The target is a Roadblock/LAMTOR2 domain-containing protein from Candidatus Lokiarchaeota.

Target sequence: MEQIKPYFQVSTEINAINLKIQRILDKYMLGVFIARKGGDILYSKQFQSENTININLMSNFISALSMFGEENIGDIKRIFVEGLNITMNIVSKHDLILTILFRPDMTTDFLDEEIHKGLDMFYEEFSAQIENCRTNQAIYQKFDDKMAILIHSYLVRINAL

Starting binder: MDIRIKIYTDRFNPAALSVLVRALRELLRHLGGGDDDDDIDRIVERLERAAARGDGELVAEVR

Predicted starting complex, target first:
């Protein structure tokens, strides 16, 4: 039987779980982006083949977020765009900005905690490269393994599996 | 269609917010595939006017 892995690899003996995760990602998740302040995207993962997010537009948006945050006391944490069925959660930490885009039907209060955890894990793994301003996305691509663990753990936590 | 955008900030520089809202406009037009461009443009204009007035919580809605 052919393995189904459009986003993350799992072994063949848990293919049913992999298919369920894939359906959830196809239905609810648009993308996850981790960038430096200034807009350089280090890591991205997109889950929608028909709604691929333009990385240059995302980079420009994150650059504007950085500038806004530096000139103002508060940070933007969430942008609801109900008419487009899109929610953005935004967390800034370690001079990084994580943006996750998803359908509102999936939103829970626990998501902010998982995003902070994910950003801490990313920084812990790549702090040397981040502090040396390395922007080649190939460096950060191996974060896919930890992102898959985070997504699985979150889906278990919210009883979606 | 109703589009609602809420931005939390304690205080803001109107020029910096205008840059952010315009970058957001371009991203939203891309995500909507062009079908909602007029509604998105209207909501962006309302956000910029609210920012110029110094409103603490920015909420805009288009019908």
């Amino acid at each position: 039987m052919e393995q189904i892995k459009p986003y993350f690899q799992v072994s063949t003996e848990i293919n049913a779980i992999n298919l369920k995760i894939q359906r959830i990602l196809d239905k609810y998740m648009l993308g996850v982006f981790i960038a430096r302040k200034g807009g350089d995207i280090l890591y991205s993962k997109q889950f929608q083949s028909e709604n691929t997010i333009n990385i240059n537009l995302m980079s420009n948006f994150i650059s504007a977020l950085s500038m806004f945050g530096e000139e103002n006391i508060g940070d933007i944490k969430r942008i609801f765009v109900e008419g487009l069925n899109i929610t953005m959660n935004i967390v800034s930490k370690h001079d990084l900005i994580l943006t996750i885009l998803f359908r509102p039907d999936m939103t829970t209060d626990f998501l902010d905690e998982e995003i902070h955890k994910g950003l801490d894990m990313f920084y812990e793994e790549f702090s040397a490269q981040i502090e040396n301003c390395r922007t080649n996305q190939a460096i950060y691509q191996k974060f896919d393994d930890k992102m898959a663990i985070l997504i699985h753990s979150y889906l278990v936590r919210i009883n979606a599996l | 269609m109703d589009i609602r955008i809420k931005i939390y900030t304690d205080r803001f520089n109107p020029a910096a917010l205008s840059v952010l809202v315009r970058a957001l406009r371009e991203l939203l037009r891309h995500l909507g595939g062009g079908d909602d461009d007029d509604d998105i443009d209207r909501i962006v204009e309302r956000l910029e006017r609210a920012a110029a007035r110094g409103d603490g919580e920015l909420v805009a809605e288009v019908r």

All structures and outcomes here come from a structure prediction model, so real binding may differ.

Problem: The starting binder is the first baseline. Its Asp2 grazes target Glu82 and Gly83, its Thr9 grazes target Phe68, and its helix residues Ala15 and Val21 make no lasting contact. What do D2S, T9P, A15E and V21I do together?

Solution: The variant is about level by the score, and the baseline stays. Binder Ser2 grazes the same residues, while Pro9, Glu15 and Ile21 have no consistent partner. These positions probably contribute little in this design.

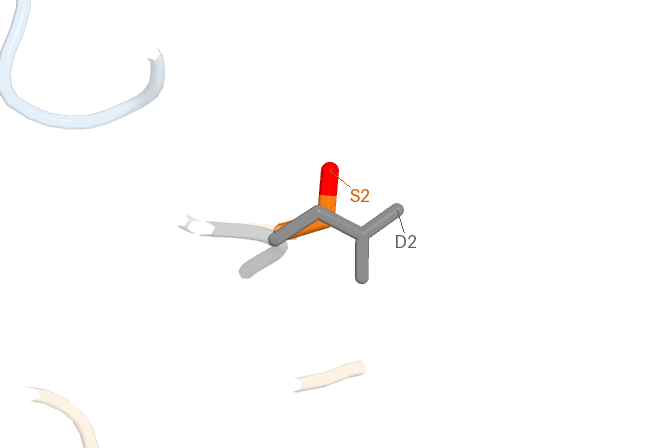
D2S is shown with the old side chain gray and the new one orange; target residues, blue in close-ups, are too distant to be drawn here. Throughout, dashed lines are the polar contacts of just the one model drawn; the discussion ignores those that don't recur across predictions.

Problem: Binder Met1 rests on target Gly83, and Leu27, in the binder's first helix, lies against target Met58, Phe61 and Met88. How does M1L with L27Y fare?

Solution: It is inferior by the score and is dropped. The model cannot place it confidently on the target. Tyrosine may be too bulky or polar for this hydrophobic patch, though neither swap is tested alone.

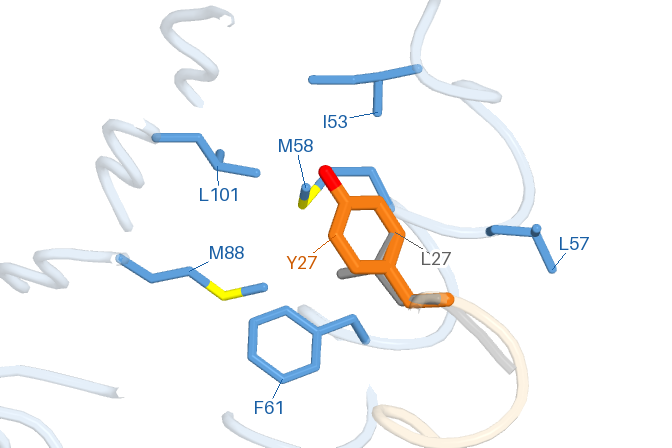
L27Y is shown among target Ile53, Leu57, Met58, Phe61 and Met88.

Problem: The binder's loop residue Arg11 brushes target Asn72 and Ile73, and its helix residue Leu31 meets target Ile53 and Ile86. What follows from R11L and L31M?

Solution: The score hardly moves, so neither is kept. Binder Leu11 settles against target Phe68 and Asn72, and Met31 against target Ile86 and Leu101. However, binder Phe12 leaves target Phe68, and binder His30 loses its hydrogen bond to target Asn54. The gains and losses may cancel.

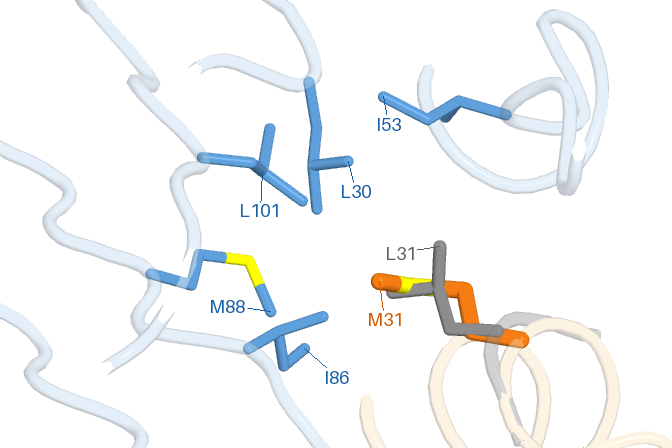
L31M appears with target Ile53, Ile86, Met88 and Leu101.

Problem: Ile3, on the binder's first strand, lightly touches target Val81 and Gly83, while binder Gly32 just reaches target Leu84. How do I3T and G32D compare with the baseline?

Solution: By the score the pair is inferior, and it is discarded. No reliable complex is predicted. Both swaps add polarity near hydrophobic target residues, and either could be responsible.

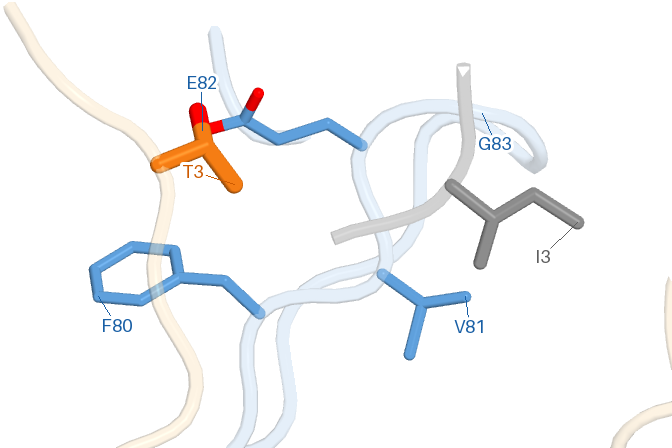
I3T is laid onto the baseline's pose beside target Phe80, Val81, Glu82 and Gly83.

Problem: The binder's strand residue Arg4 lies against target Glu82, and its helix residue Leu28 covers target Val81 and Leu84. What happens with R4F and L28E?

Solution: The baseline stays, as this variant is inferior by the score. Its placement is uncertain. Plausible costs are the loss of a positive charge beside target Glu82 and the arrival of a carboxylate on a nonpolar surface.

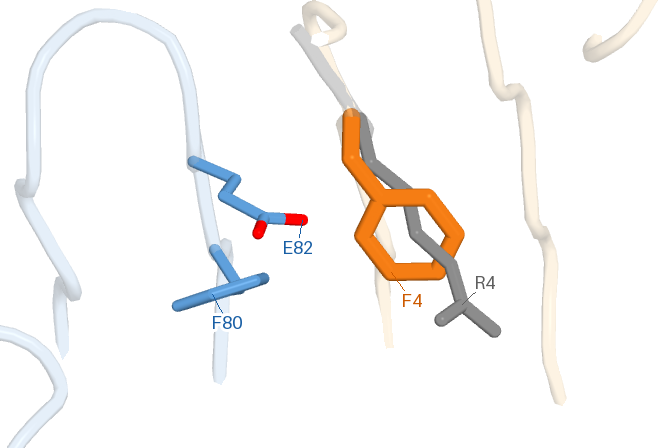
R4F is drawn with target Phe80 and Glu82.

Problem: Leu24, in the binder's first helix, contacts target Phe61 and Ile79. What does L24Y do alone?

Solution: The swap is inferior by the score and is not kept. The model finds no convincing arrangement for the complex. The site probably suits leucine's size, leaving little room for a rigid ring or no partner for its hydroxyl.

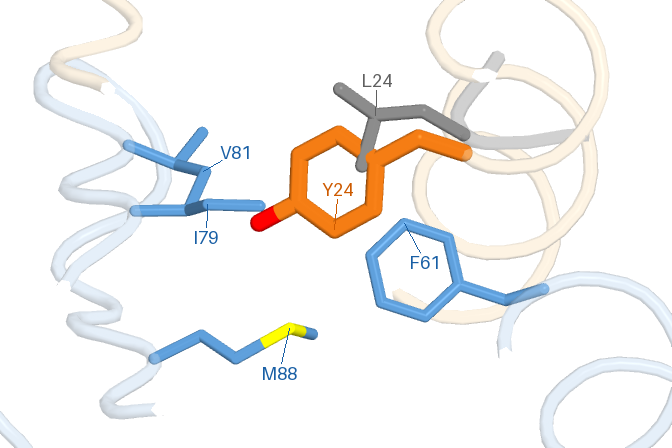
L24Y is shown with target Phe61, Ile79, Val81 and Met88.

Problem: Binder Tyr8 skims target Asp75 and Ile76, Asp10 has no regular contact, Arg11 skims target Asn72 and Ile73, and Leu28 covers target Val81 and Leu84. Where do Y8Q, D10K, R11M and L28V leave the design?

Solution: It is roughly equal by the score, and the baseline is unchanged. Binder Gln8 and Met11 make only glancing contact, and Lys10 nothing steady. Binder Val28 keeps target Val81 but not Leu84, suggesting that a smaller hydrophobic side chain can suffice.

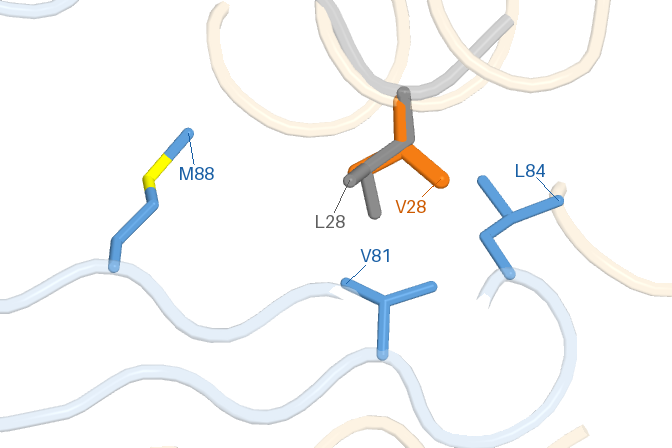
L28V appears beside target Val81, Leu84 and Met88.

Problem: Binder His30 hydrogen-bonds to the backbone of target Thr52 and Asn54 and lies against target Ile53, Asn54 and Leu57. Asp36, in the binder's second helix, touches target Leu84. What comes of H30Y with D36Y?

Solution: The score barely separates the variant from the baseline, which stays. Binder Tyr30 retains the packing and the bond to target Thr52, though not the bond to Asn54, and binder Tyr36 still meets target Leu84. Both positions seem tolerant of a larger ring.

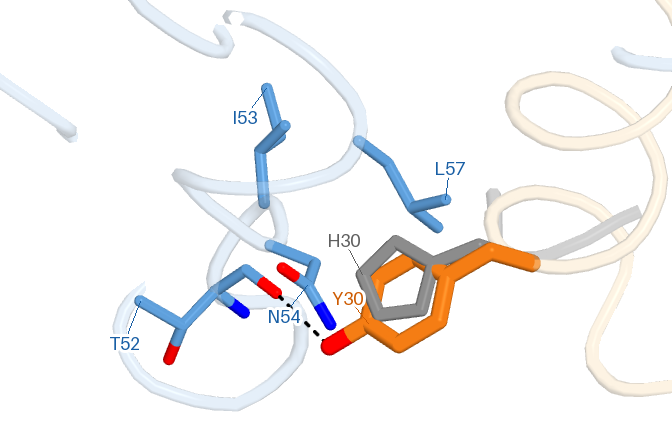
H30Y is drawn with target Thr52, Ile53, Asn54 and Leu57.

Problem: Along the binder's first helix, Ala16 sits on target Phe68 and Leu28 on target Val81 and Leu84. What is the effect of A16E and L28R?

Solution: Together they are inferior by the score and are left behind. The prediction settles on no dependable complex. Each puts a charge against hydrophobic side chains, where shedding water is likely to be costly.

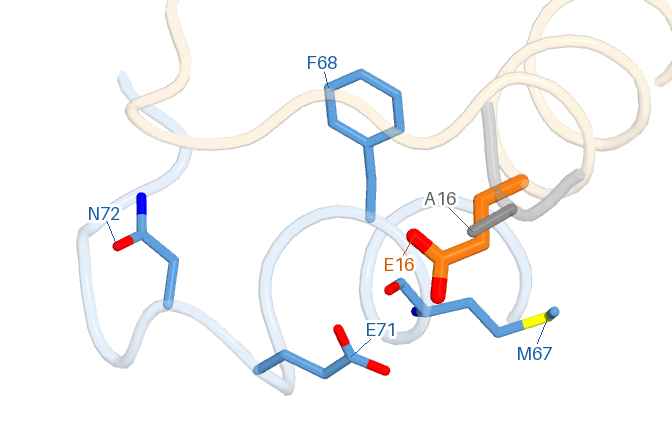
A16E is shown near target Met67, Phe68, Glu71 and Asn72.

Problem: The binder's strand residue Tyr8 only brushes target Asp75 and Ile76, as its loop residue Arg11 does target Asn72 and Ile73. How does Y8E with R11G fare?

Solution: This variant is superior by the score and becomes the baseline. Binder Glu8 forms backbone hydrogen bonds with target Lys77 and Arg78, lies against Arg78 and Phe80, and makes a salt bridge to Arg78. Binder Gly11 makes only light contact, while Asp10 now meets target Gly74. Complementary charge and a more flexible loop may help the strands pair, but their shares cannot be separated here.

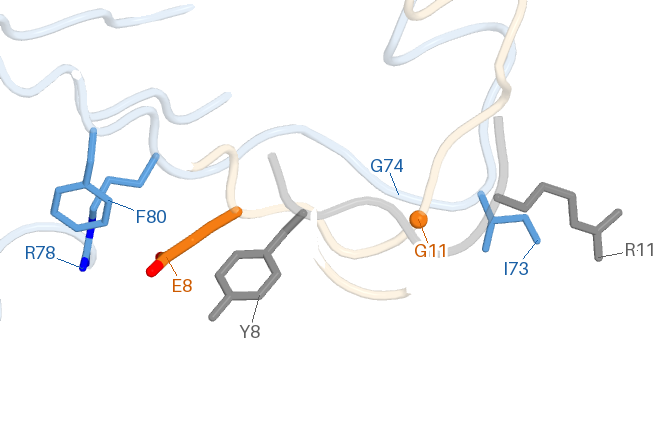
Y8E and R11G appear with target Ile73, Gly74, Arg78 and Phe80.

Problem: Binder Leu28 still contacts target Val81 and Leu84. What does L28V do by itself?

Solution: It essentially ties by the score, and leucine stays. Valine again holds only target Val81, so the contact from this position to target Leu84 appears dispensable.

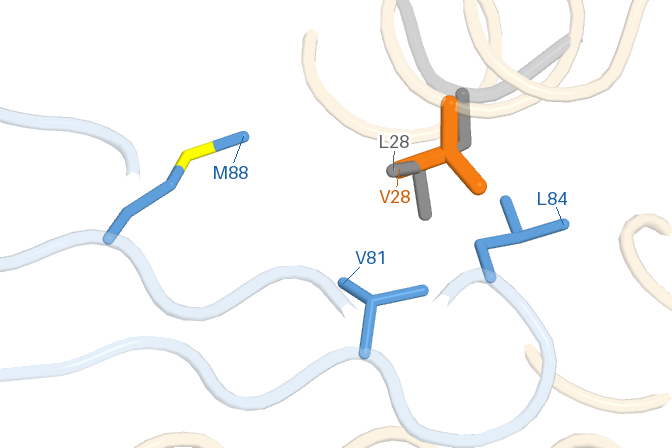
L28V is shown with target Val81, Leu84 and Met88.

Problem: In the binder's first helix, Leu20 reaches target Phe61, Ala64, Leu65, Phe68 and Ile76, and Leu31 reaches target Ile53 and Ile86. What happens with L20I and L31I?

Solution: Both carry forward, since the pair is superior by the score. Binder Ile20 narrows its contacts to target Leu65 and Ile76, while Ile31 adds target Met88. Among other shifts, binder Val19 gains target Phe68, and binder Asn13 loses its backbone bond to target Asn72. Isoleucine branches closer to the backbone and may fit better at either site, though the contacts alone do not explain the gain.

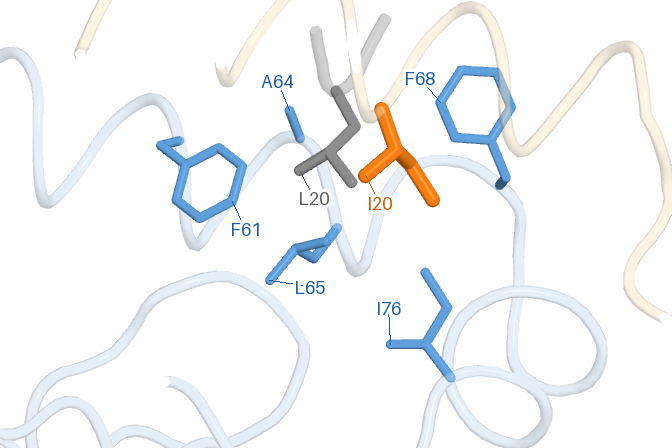
L20I is drawn among target Phe61, Ala64, Leu65, Phe68 and Ile76.

Problem: The binder's strand residue Ile7 nestles against target Ile76 and Ile79, and its helix residue Asp36 touches target Leu84. How do I7A and D36P perform?

Solution: The variant is far inferior by the score and is rejected. It cannot be positioned with confidence. Alanine may leave a hydrophobic gap, and proline may disturb the second helix; either could account for the drop.

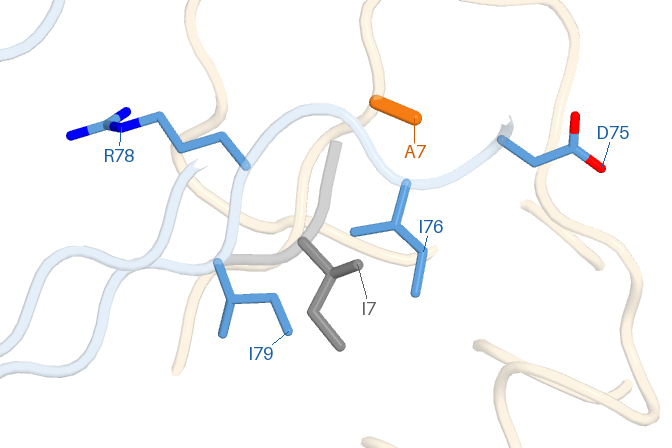
I7A is laid onto the baseline's pose beside target Asp75, Ile76, Arg78 and Ile79.

Problem: Thr9, on the binder's first strand, hydrogen-bonds to the backbone of target Asp75 and touches target Ile76. What does T9Y bring?

Solution: Tyrosine proves superior by the score and joins the baseline. It gives up the hydrogen bond, keeps target Ile76 and reaches target Phe68. Aromatic packing probably outweighs the lost bond.

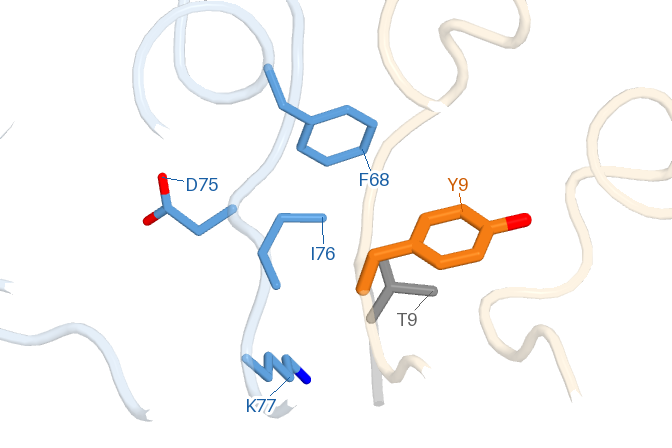
T9Y appears with target Phe68, Asp75, Ile76 and Lys77.

Problem: Binder Glu8 pairs its backbone with target Lys77 and Arg78 and rests against Arg78. What results from E8Y, which restores the starting residue?

Solution: By the score it is far inferior, so glutamate stays. Binder Tyr8 keeps the same bonds and packing, and only the contact of binder Asn13 with target Ile73 disappears, which hardly explains so large a fall. A negative charge near target Lys77 and Arg78 may matter even without a persistent salt bridge.

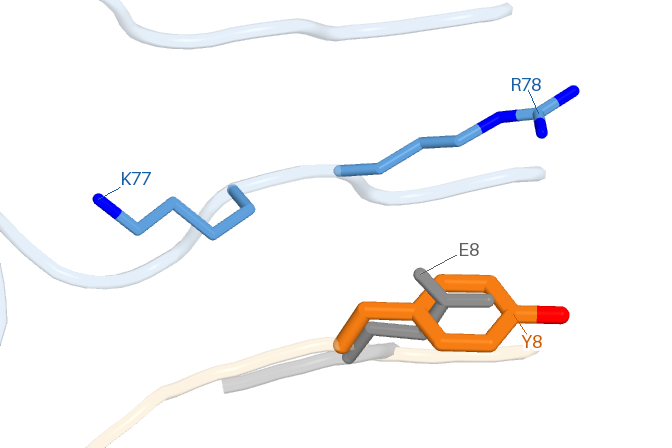
E8Y is shown beside target Lys77 and Arg78.

Problem: Binder Leu24 now contacts target Phe61, and Leu28, a helical turn along, covers target Val81 and Leu84. How does L24F with L28N compare?

Solution: The baseline holds, because the pair is far inferior by the score. No trustworthy complex emerges. A ring at position 24 may crowd the site, as suspected for tyrosine, while asparagine puts a polar amide on a hydrophobic patch.

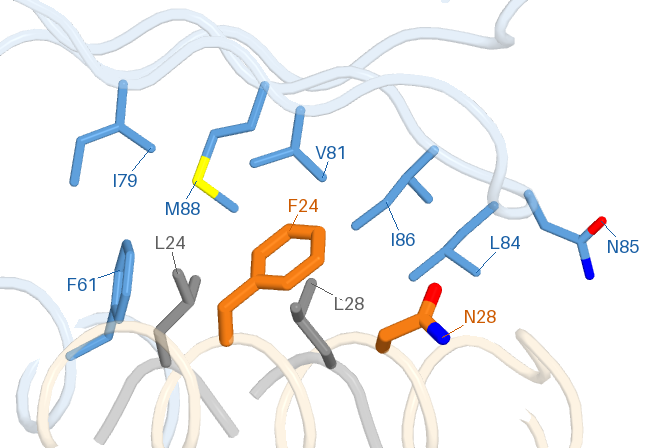
L24F and L28N are drawn with target Phe61, Ile79, Val81, Leu84 and Met88.

Problem: Binder Ile3 and Asp36 both touch target Leu84, and binder Tyr9 lies against target Phe68 and Ile76. Binder His30 bonds to the backbone of target Thr52 and Asn54 and contacts Ile53, Asn54 and Leu57. What do I3L, Y9T, H30N and D36M do together?

Solution: The combination is superior by the score and is adopted. Binder Leu3 moves to target Gly83, and Thr9 trades target Phe68 for its earlier bond to Asp75. Binder Asn30 keeps the bond to target Asn54 and the contacts with Asn54 and Leu57, while Met36 rests on target Leu84. Binder Arg4 also gains a salt bridge to target Glu82, and binder Lys6 meets target Phe80. Methionine may suit a leucine partner better than aspartate does, but no swap is isolated, and the result does not show that threonine beats tyrosine at position 9.

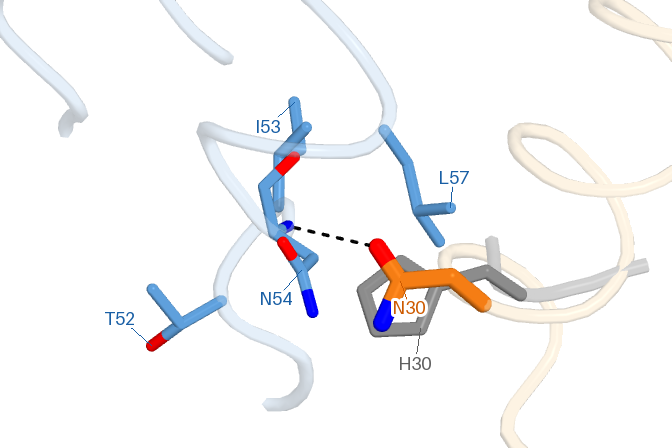
H30N appears with target Thr52, Ile53, Asn54 and Leu57.

This last variant is the best overall, far superior to the start by the score, with a confidently predicted interface. It carries I3L, Y8E, R11G, L20I, H30N, L31I and D36M.

Final binder: MDLRIKIETDGFNPAALSVIVRALRELLRNIGGGDMDDDIDRIVERLERAAARGDGELVAEVR

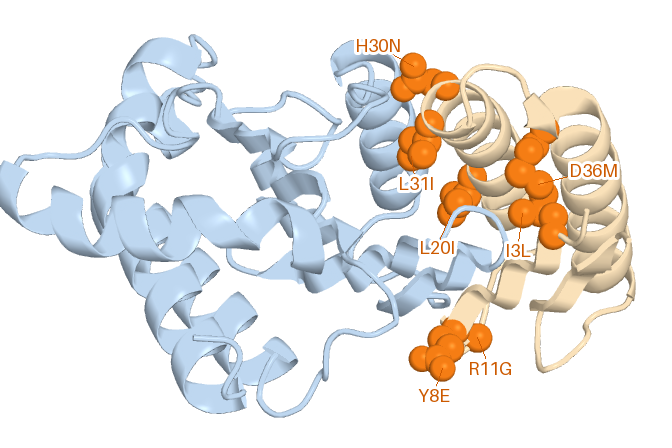
The whole final complex shows the target in pale blue and the binder in pale orange, with side chains that differ from the start as orange spheres.

The predictions favor a binder that offers this target a pairing strand and a hydrophobic helix face. Binder positions 4, 6, 8, 10 and 11 make backbone hydrogen bonds along the target from Glu82 back to Gly74. Charges there are complementary, with binder Arg4 by target Glu82, Glu8 by target Arg78 and Asp10 by target Lys77; glutamate at position 8 has the most direct support. Binder Ile5 and Ile7 supply nonpolar packing against target Val81, Ile79 and Ile76. Position 9 can use threonine's hydrogen bond or tyrosine's ring, with tyrosine preferred in the direct comparison.

On the binder's first helix, the favored design has alanines at 16 and 23 against target Phe68 and Phe61, and branched aliphatic side chains at 20, 24, 27, 28 and 31. Isoleucines at 20 and 31 are favored as a pair, and position 28 accepts leucine or valine. Position 30 accommodates several side chains that hydrogen-bond to the target backbone, and position 36 takes aspartate, tyrosine or methionine.

The predictions argue most clearly against tyrosine at binder positions 8 and 24. Paired swaps also caution, less certainly, against rings at 24 and 27, charge at 16, charged or polar residues at 28, added polarity at 3 or 32, phenylalanine at 4, alanine at 7 and proline at 36.